The target is hypoxanthine phosphoribosyltransferase from the Terrabacteria group.

Target sequence: MNINDNIEKVLISEEELKKRIKELSLEISKDYEDKNPVMLCLLKGSVSYYAHLCENMYIPLEYEFLRASSYHGATSTGEVKLISLPTISLENRHVIVVEDIIDTGLTLKAIKEILMKMNPASLKITTLLDKPSRRLEGVDIVPEYVGFVIPNEFVVGFGLDYDEQYRNIPYIGILKKEVYQK

Starting minibinder sequence: DDEYLEELEYMLDQLEIAIEAGNELATVITALYIAFYVEYYLKHGNVDDFFGDHERNRFRRFFQ

Here is the predicted structure of the unmutated complex.
Amino acid sequence: MNINDNIEKVLISEEELKKRIKELSLEISKDYEDKNPVMLCLLKGSVSYYAHLCENMYIPLEYEFLRASSYHGATSTGEVKLISLPTISLENRHVIVVEDIIDTGLTLKAIKEILMKMNPASLKITTLLDKPSRRLEGVDIVPEYVGFVIPNEFVVGFGLDYDEQYRNIPYIGILKKEVYQK
Amino acid sequence: DDEYLEELEYMLDQLEIAIEAGNELATVITALYIAFYVEYYLKHGNVDDFFGDHERNRFRRFFQ
């Protein structure tokens, strides 16, 4: 099975992604030149953007990761699912949260509120993709570094998934409707 | 509206689970979703377009 057969259209090519990520990496490196930022990857979707962004940054930086998950009820699984948290203190650190896509902004709003309680020196957001048309009224998330503003389409690839699939596609593609509409 | 009430009850159950587990991140995420979901319903009379495609995926996988 070739996973590319389930893609309706290439929205952003591999070449376009690499070019834009390089531009962002240089911009962020200039802004954080003497700050040794903590680059906080929001797992799992941001992995591809994160790796490309950080590899193109010419300043000292540190890798960190965050994965949020809920707990299942005891009657269903009997096991509490742990979350991945940063391994270092974020106090007085310059933190850049790395996201794959923002639409409503609620998940990022929650994460930002939790991280601010750790008293970082600064906290900014970069996202590969932004769907500002989907932002909910009252959500005040404005990412400081945006790869691409995209239309309201169901996209996959470059880390973005549908049901854990398609993350390894090296471009951003629009998923065929028959794959996700059942 | 049955869809609104069913989803709200699910989120309230998940909030209780997060609180009992002492999971601050899950608690805050779930509480914010509930607050905005209720506000959306009160404003629009339905919840048809509340979740964006990727926000729904993140939200659902968050409870897996």

All structures and binding effects described here are computed, not measured.

## Design 1

Gain, loss or no change from serine in place of the binder's Glu24 and leucine in place of Phe36?

Prediction: Loss, so the starting design remains the current lead. Glu24 forms a salt bridge with target Lys117, and Phe36 rests against target Leu106, Lys109, Gly138 and Val139. The variant cannot be placed reliably, and weakening either interaction could be responsible.

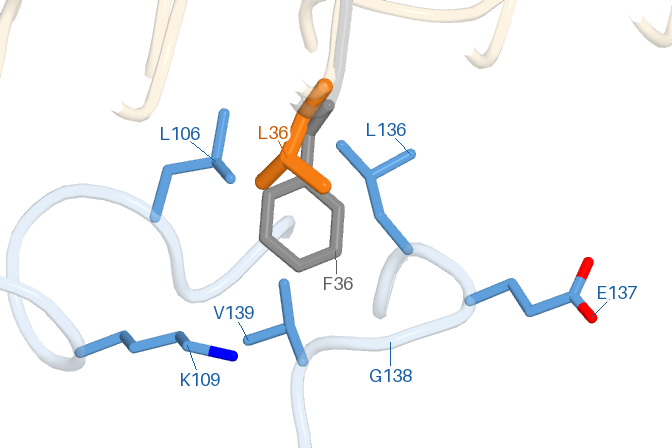
Leucine (orange) in place of Phe36 (gray), with target residues in blue, including Leu106, Lys109 and Val139. Each close-up shows one of several predicted models, with close polar atoms joined by dashes; some don't hold up in repeat predictions, and the text doesn't count them.

## Design 2

Does tyrosine in place of Asn57 disrupt the binder's association with the target?

Prediction: No, association is promoted, and this becomes the current lead. Asparagine only grazes target Asp161. Tyrosine lies against target Phe154, Asp161 and Tyr162, hydrogen bonding to Asp161 and the backbone of Asp163. A ring with a polar tip seems to suit this aromatic, acidic patch.

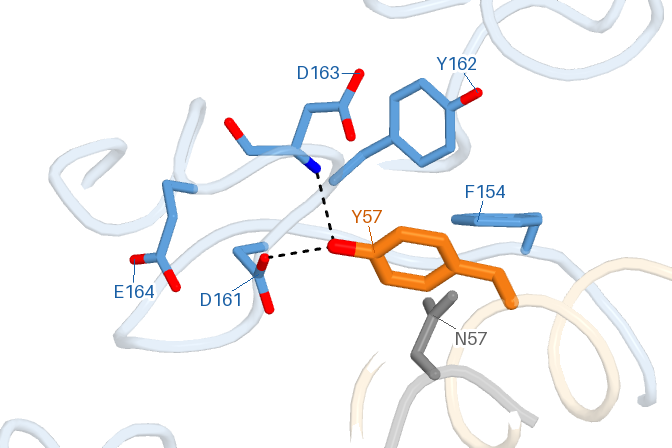
Tyrosine in place of Asn57, near target Phe154, Asp161, Tyr162 and Asp163.

## Design 3

Keep, cut or indifferent: threonine in place of the binder's Leu32 and glutamine in place of His54?

Prediction: Keep; modelled binding improves, and both enter the current lead. Threonine gives up leucine's packing against target Lys109 and Ala110. Glutamine retains histidine's hydrogen bond to target Lys131 and contact with Phe154, but bonds to the backbone of Val155 instead of Glu153. That may be a better fit, though neither substitution is tested alone.

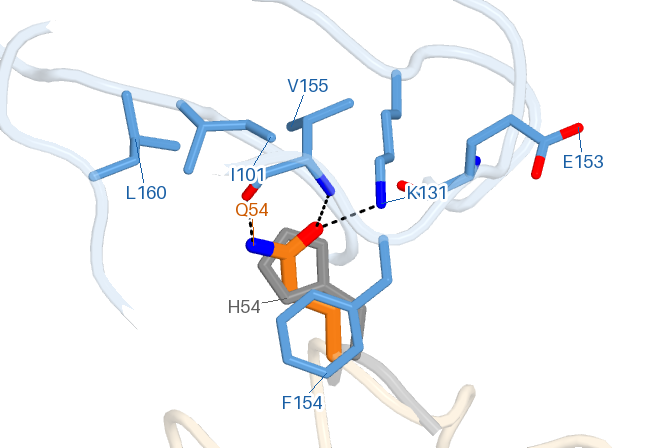
Glutamine in place of His54, near target Lys131, Glu153, Phe154 and Val155.

## Design 4

Gain, loss or no change from aspartate in place of the binder's Asn23 and serine in place of Gly52?

Prediction: Gain, and both carry forward. Position 23 trades a hydrogen bond to the backbone of target Ser69 for one to His72. Where glycine hardly reaches target Arg134, serine packs against it and hydrogen bonds to target Asp103. Either loop substitution could supply the benefit.

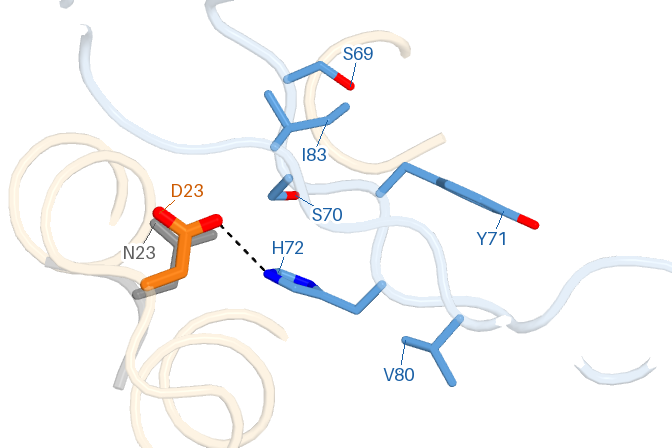
Aspartate in place of Asn23, near target Ser69 and His72.

## Design 5

Do alanine in place of Asp23, leucine in place of Ala26 and serine in place of Val28 disrupt the binder's association with the target?

Prediction: No, association is promoted, and all three join the current lead. Ala23 loses the bond to target His72, Leu26 still touches target Ser70, and Ser28 keeps target Ile114 but loses Ala110. These contacts do not explain the gain, though new packing elsewhere, such as binder Phe62 against target Thr107, may contribute.

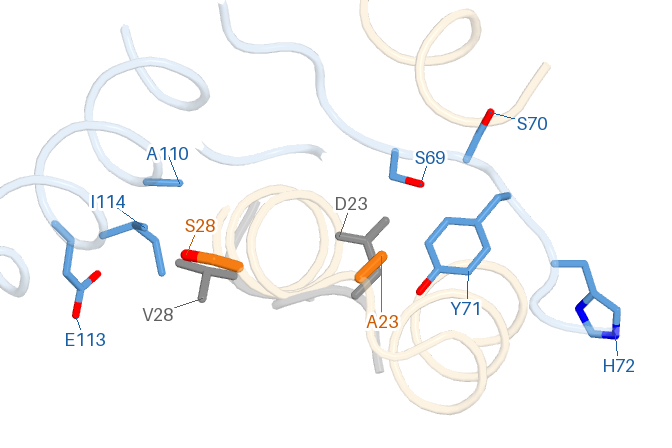
Serine in place of Val28 and alanine in place of Asp23, with target His72, Ala110 and Ile114.

## Design 6

Keep, cut or indifferent: arginine in place of the binder's Leu26, asparagine in place of Asp53 and alanine in place of Phe63?

Prediction: Cut; computed binding worsens sharply, with no dependable bound structure. In the current lead, Leu26 meets target Ser70, which Phe63 only brushes. Asp53 lies against target Phe154 and Tyr180 and hydrogen bonds to Gln181. The altered charges may be unfavorable, but the three effects cannot be separated.

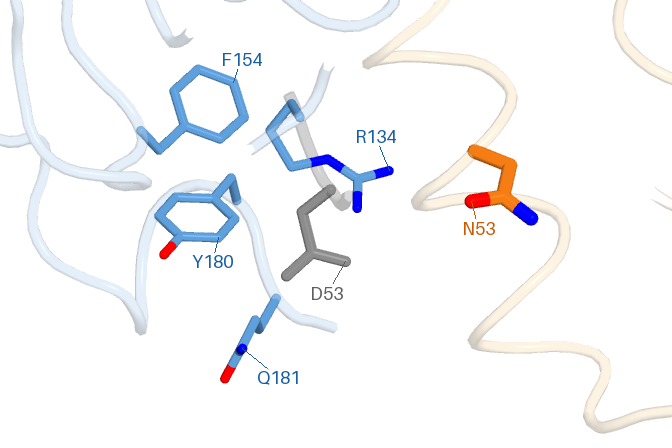
Asparagine in place of Asp53, overlaid on the current lead's pose near target Phe154, Tyr180 and Gln181.

## Design 7

Gain, loss or no change from arginine in place of the binder's Gly22, methionine in place of Ile29 and glycine in place of Asp53?

Prediction: A large loss; the current lead stands. Position 22 makes no lasting contact either way. Methionine extends isoleucine's contact with target Ala110 to Ala68, Thr107 and Ile111. Glycine loses target Tyr180 and Gln181, scarcely reaches Phe154, and may loosen its own helix, possibly outweighing the added packing.

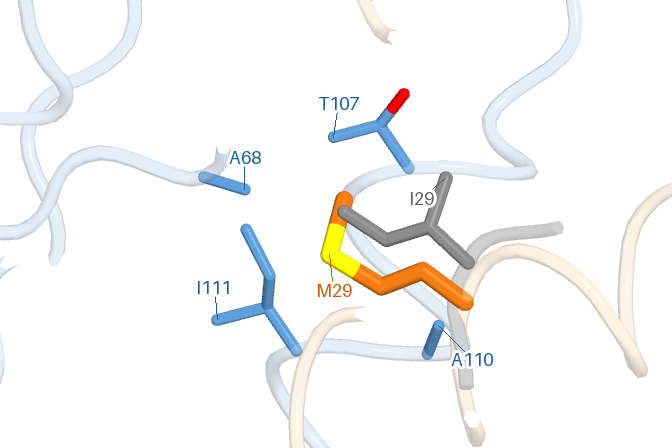
Methionine in place of Ile29, near target Ala68, Thr107, Ala110 and Ile111.

## Design 8

Do alanines in place of Leu26 and Ser28 disrupt the binder's association with the target?

Prediction: Yes, association is disrupted, and neither is kept. The alanines preserve the respective contacts with target Ser70 and Ile114, so local contacts offer no explanation. Binder Phe62 does lose target Thr107, hinting at an indirect effect.

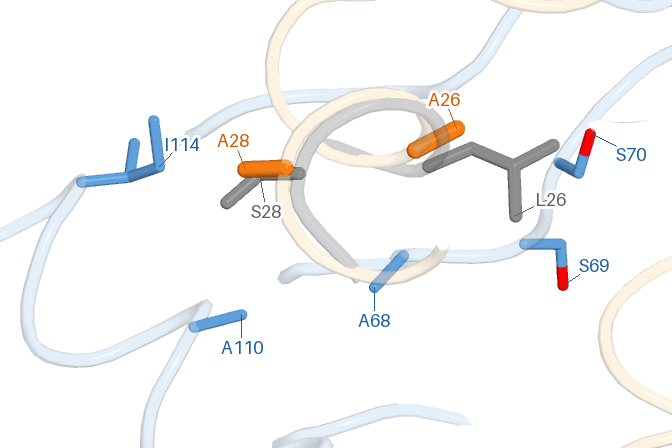
Alanines in place of Leu26 and Ser28, with target Ser70, Ala110 and Ile114.

## Design 9

Keep, cut or indifferent: aspartate in place of the binder's Ala23 and phenylalanine in place of Tyr33?

Prediction: Indifferent; expected binding is about flat, and the current lead stays. Aspartate skims target Ser69 and Ser84, where alanine has no stable contact. Phenylalanine loses tyrosine's hydrogen bond to target Thr107 but still covers Leu106, suggesting that the ring matters more than the hydroxyl.

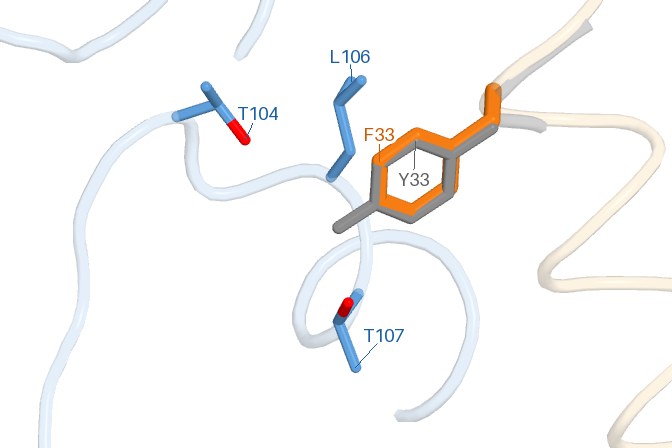
Phenylalanine in place of Tyr33, near target Thr104, Leu106 and Thr107.

## Design 10

Gain, loss or no change from tyrosine in place of the binder's Thr32 and leucine in place of Phe36?

Prediction: A large loss, so both are dropped. Position 32 leaves target Leu106 for Ala110 and a hydrogen bond to Glu113. Phe36 spans target Leu106, Lys109, Leu136, Gly138 and Val139, whereas leucine reaches only Leu106. Design 1 shares this leucine and also suffers, which implicates the missing ring without isolating it.

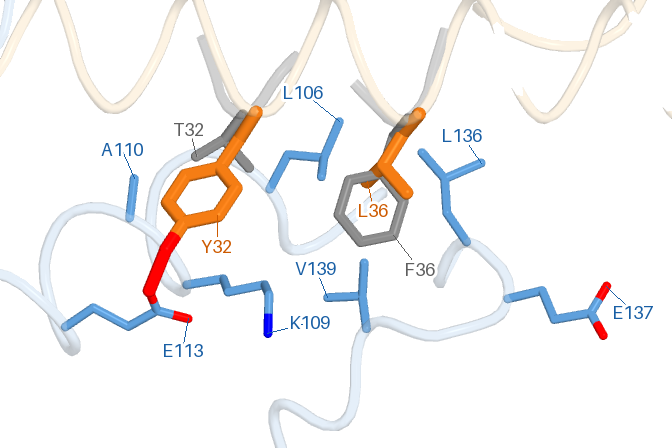
Leucine in place of Phe36 and tyrosine in place of Thr32, with target Leu106, Glu113, Leu136 and Val139.

## Design 11

Does glycine in place of Asp49 disrupt the binder's association with the target?

Prediction: No, association is essentially unaffected, and the current lead is retained. Either residue hydrogen bonds to target Arg134 through its own backbone, which probably makes the side chain dispensable.

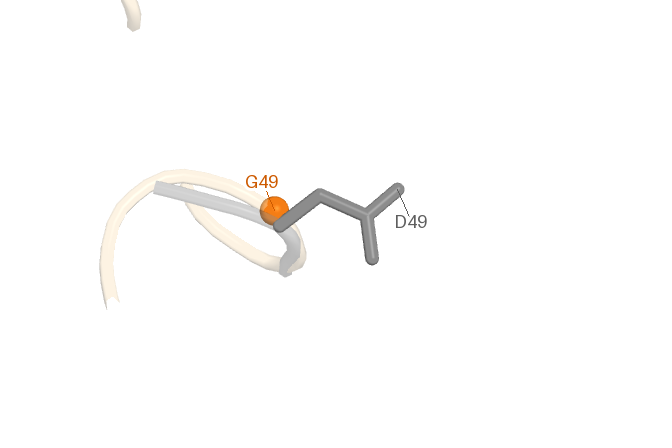
Glycine in place of Asp49, with no target residue near enough to draw.

## Design 12

Keep, cut or indifferent: alanine in place of the binder's Phe50 and glutamate in place of Gln64?

Prediction: Cut; modelled binding is much worse. Phe50 leans on target Leu136 while its backbone hydrogen bonds to target Arg134, and alanine keeps neither interaction. Position 64 loses only a glancing touch on target Ser70, so removing the ring is the likelier cause.

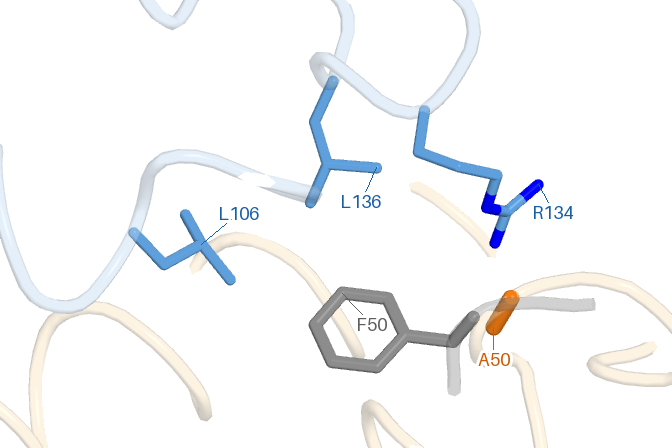
Alanine in place of Phe50, near target Leu106, Arg134 and Leu136.

## Design 13

Gain, loss or no change from tyrosine in place of the binder's Ile29, glutamine in place of Phe62 and asparagine in place of Phe63?

Prediction: A large loss; none carries forward. In the current lead, Ile29 sits against target Ala110, Phe62 covers target Ala68 and Thr107, and Phe63 grazes target Ser70. Tyrosine may crowd the interface while the amides remove nonpolar surface, but the variant's placement is too uncertain to tell.

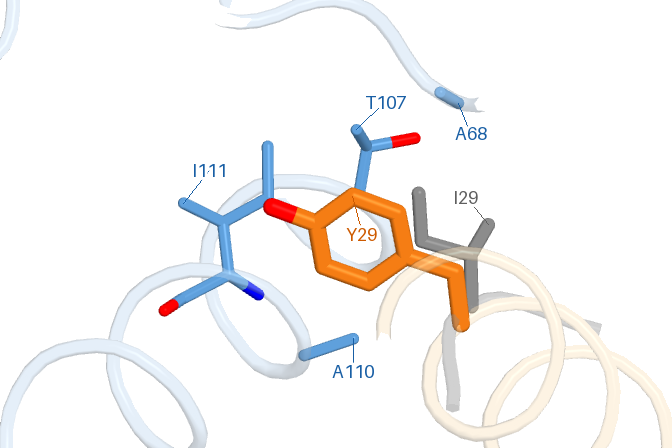
Tyrosine in place of Ile29, overlaid on the current lead's pose near target Ala68, Thr107, Ala110 and Ile111.

## Design 14

Do serine in place of Leu25 and threonine in place of Ile29 disrupt the binder's association with the target?

Prediction: Yes, severely, and the current lead stands. Leu25 nestles among target Leu66, Ala68, Ser84, Ile111 and Ile114, while Ile29 covers target Ala110. No reliable complex emerges for the variant, plausibly because small polar side chains match this largely hydrophobic surface poorly.

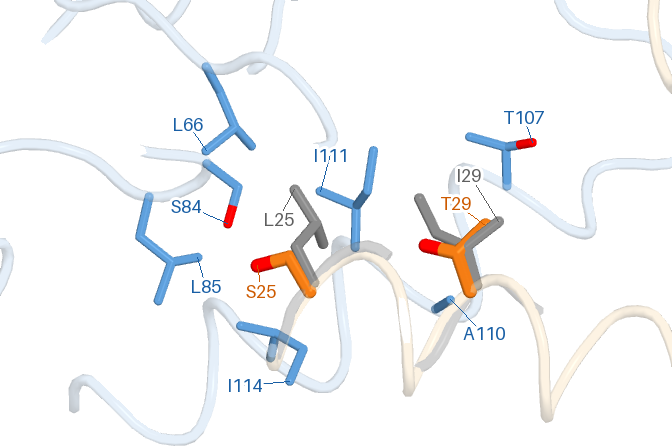
Serine in place of Leu25 and threonine in place of Ile29, overlaid on the current lead's pose near target Leu66, Ala110, Ile111 and Ile114.

## Design 15

Keep, cut or indifferent: valine in place of the binder's Glu24, tryptophan in place of Tyr33 and asparagine in place of Gln54?

Prediction: Cut; computed binding worsens greatly. Position 24 only brushes target Ile114 either way. Tryptophan keeps target Leu106 but loses the Thr107 bond, a loss tolerated in design 9. Asparagine keeps target Phe154 but loses the hydrogen bonds to Lys131 and the Val155 backbone. Its shorter reach, or tryptophan's bulk, may be responsible.

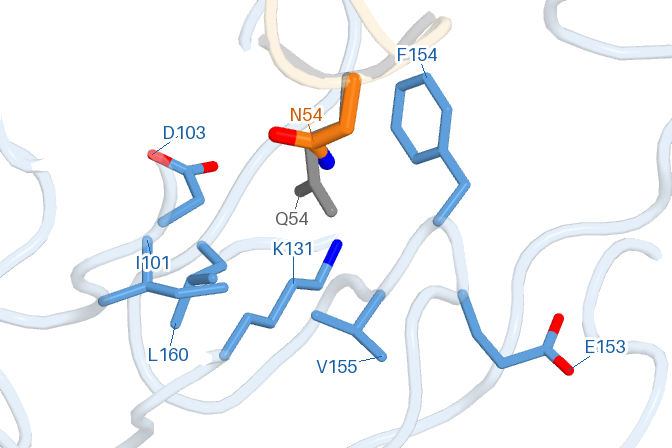
Asparagine in place of Gln54, near target Lys131, Phe154 and Val155.

## What the predictions favor

Design 5 is the best overall, with far better predicted binding than the start. It carries the new residues Ala23, Leu26, Ser28, Thr32, Ser52, Gln54 and Tyr57.

Final sequence: DDEYLEELEYMLDQLEIAIEAGAELLTSITATYIAFYVEYYLKHGNVDDFFSDQERYRFRRFFQ

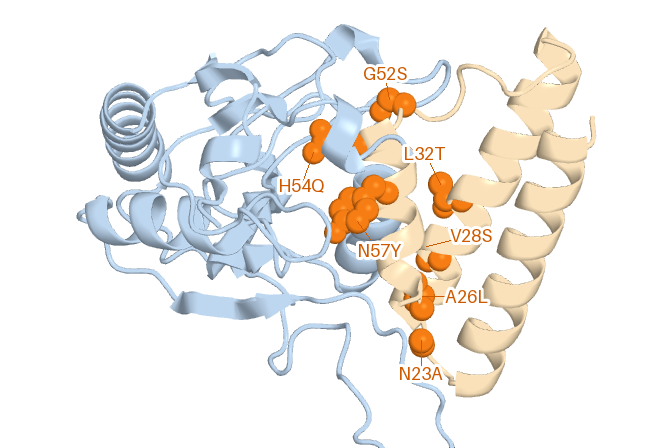
The final complex, with the target pale blue, the binder pale orange and side chains that differ from the start as orange spheres.

On the binder's second helix, the predictions favor aliphatic side chains at 25 and 29 for the hydrophobic surface around target Ala110 and Ile114, and aromatic rings at 33 and 36 over target Leu106. In the following loop, binder Phe50 covers target Leu136, while position 49 appears to need only its backbone.

On the third helix, they favor Tyr57, the only gain traced to a single substitution, with Asp53 and Gln54 supplying hydrogen bonds around target Phe154. Binder Phe62 adds nonpolar packing. Binder Lys43, Arg58 and Arg61 pair with target Glu137, Asp100 and Glu164, though no substitution tests them.

The changes to avoid, all inferred from combined substitutions, are small polar residues at binder positions 25 and 29, removal of the rings at 36, 50 or 62, replacement of Asp53, and a shorter side chain at 54.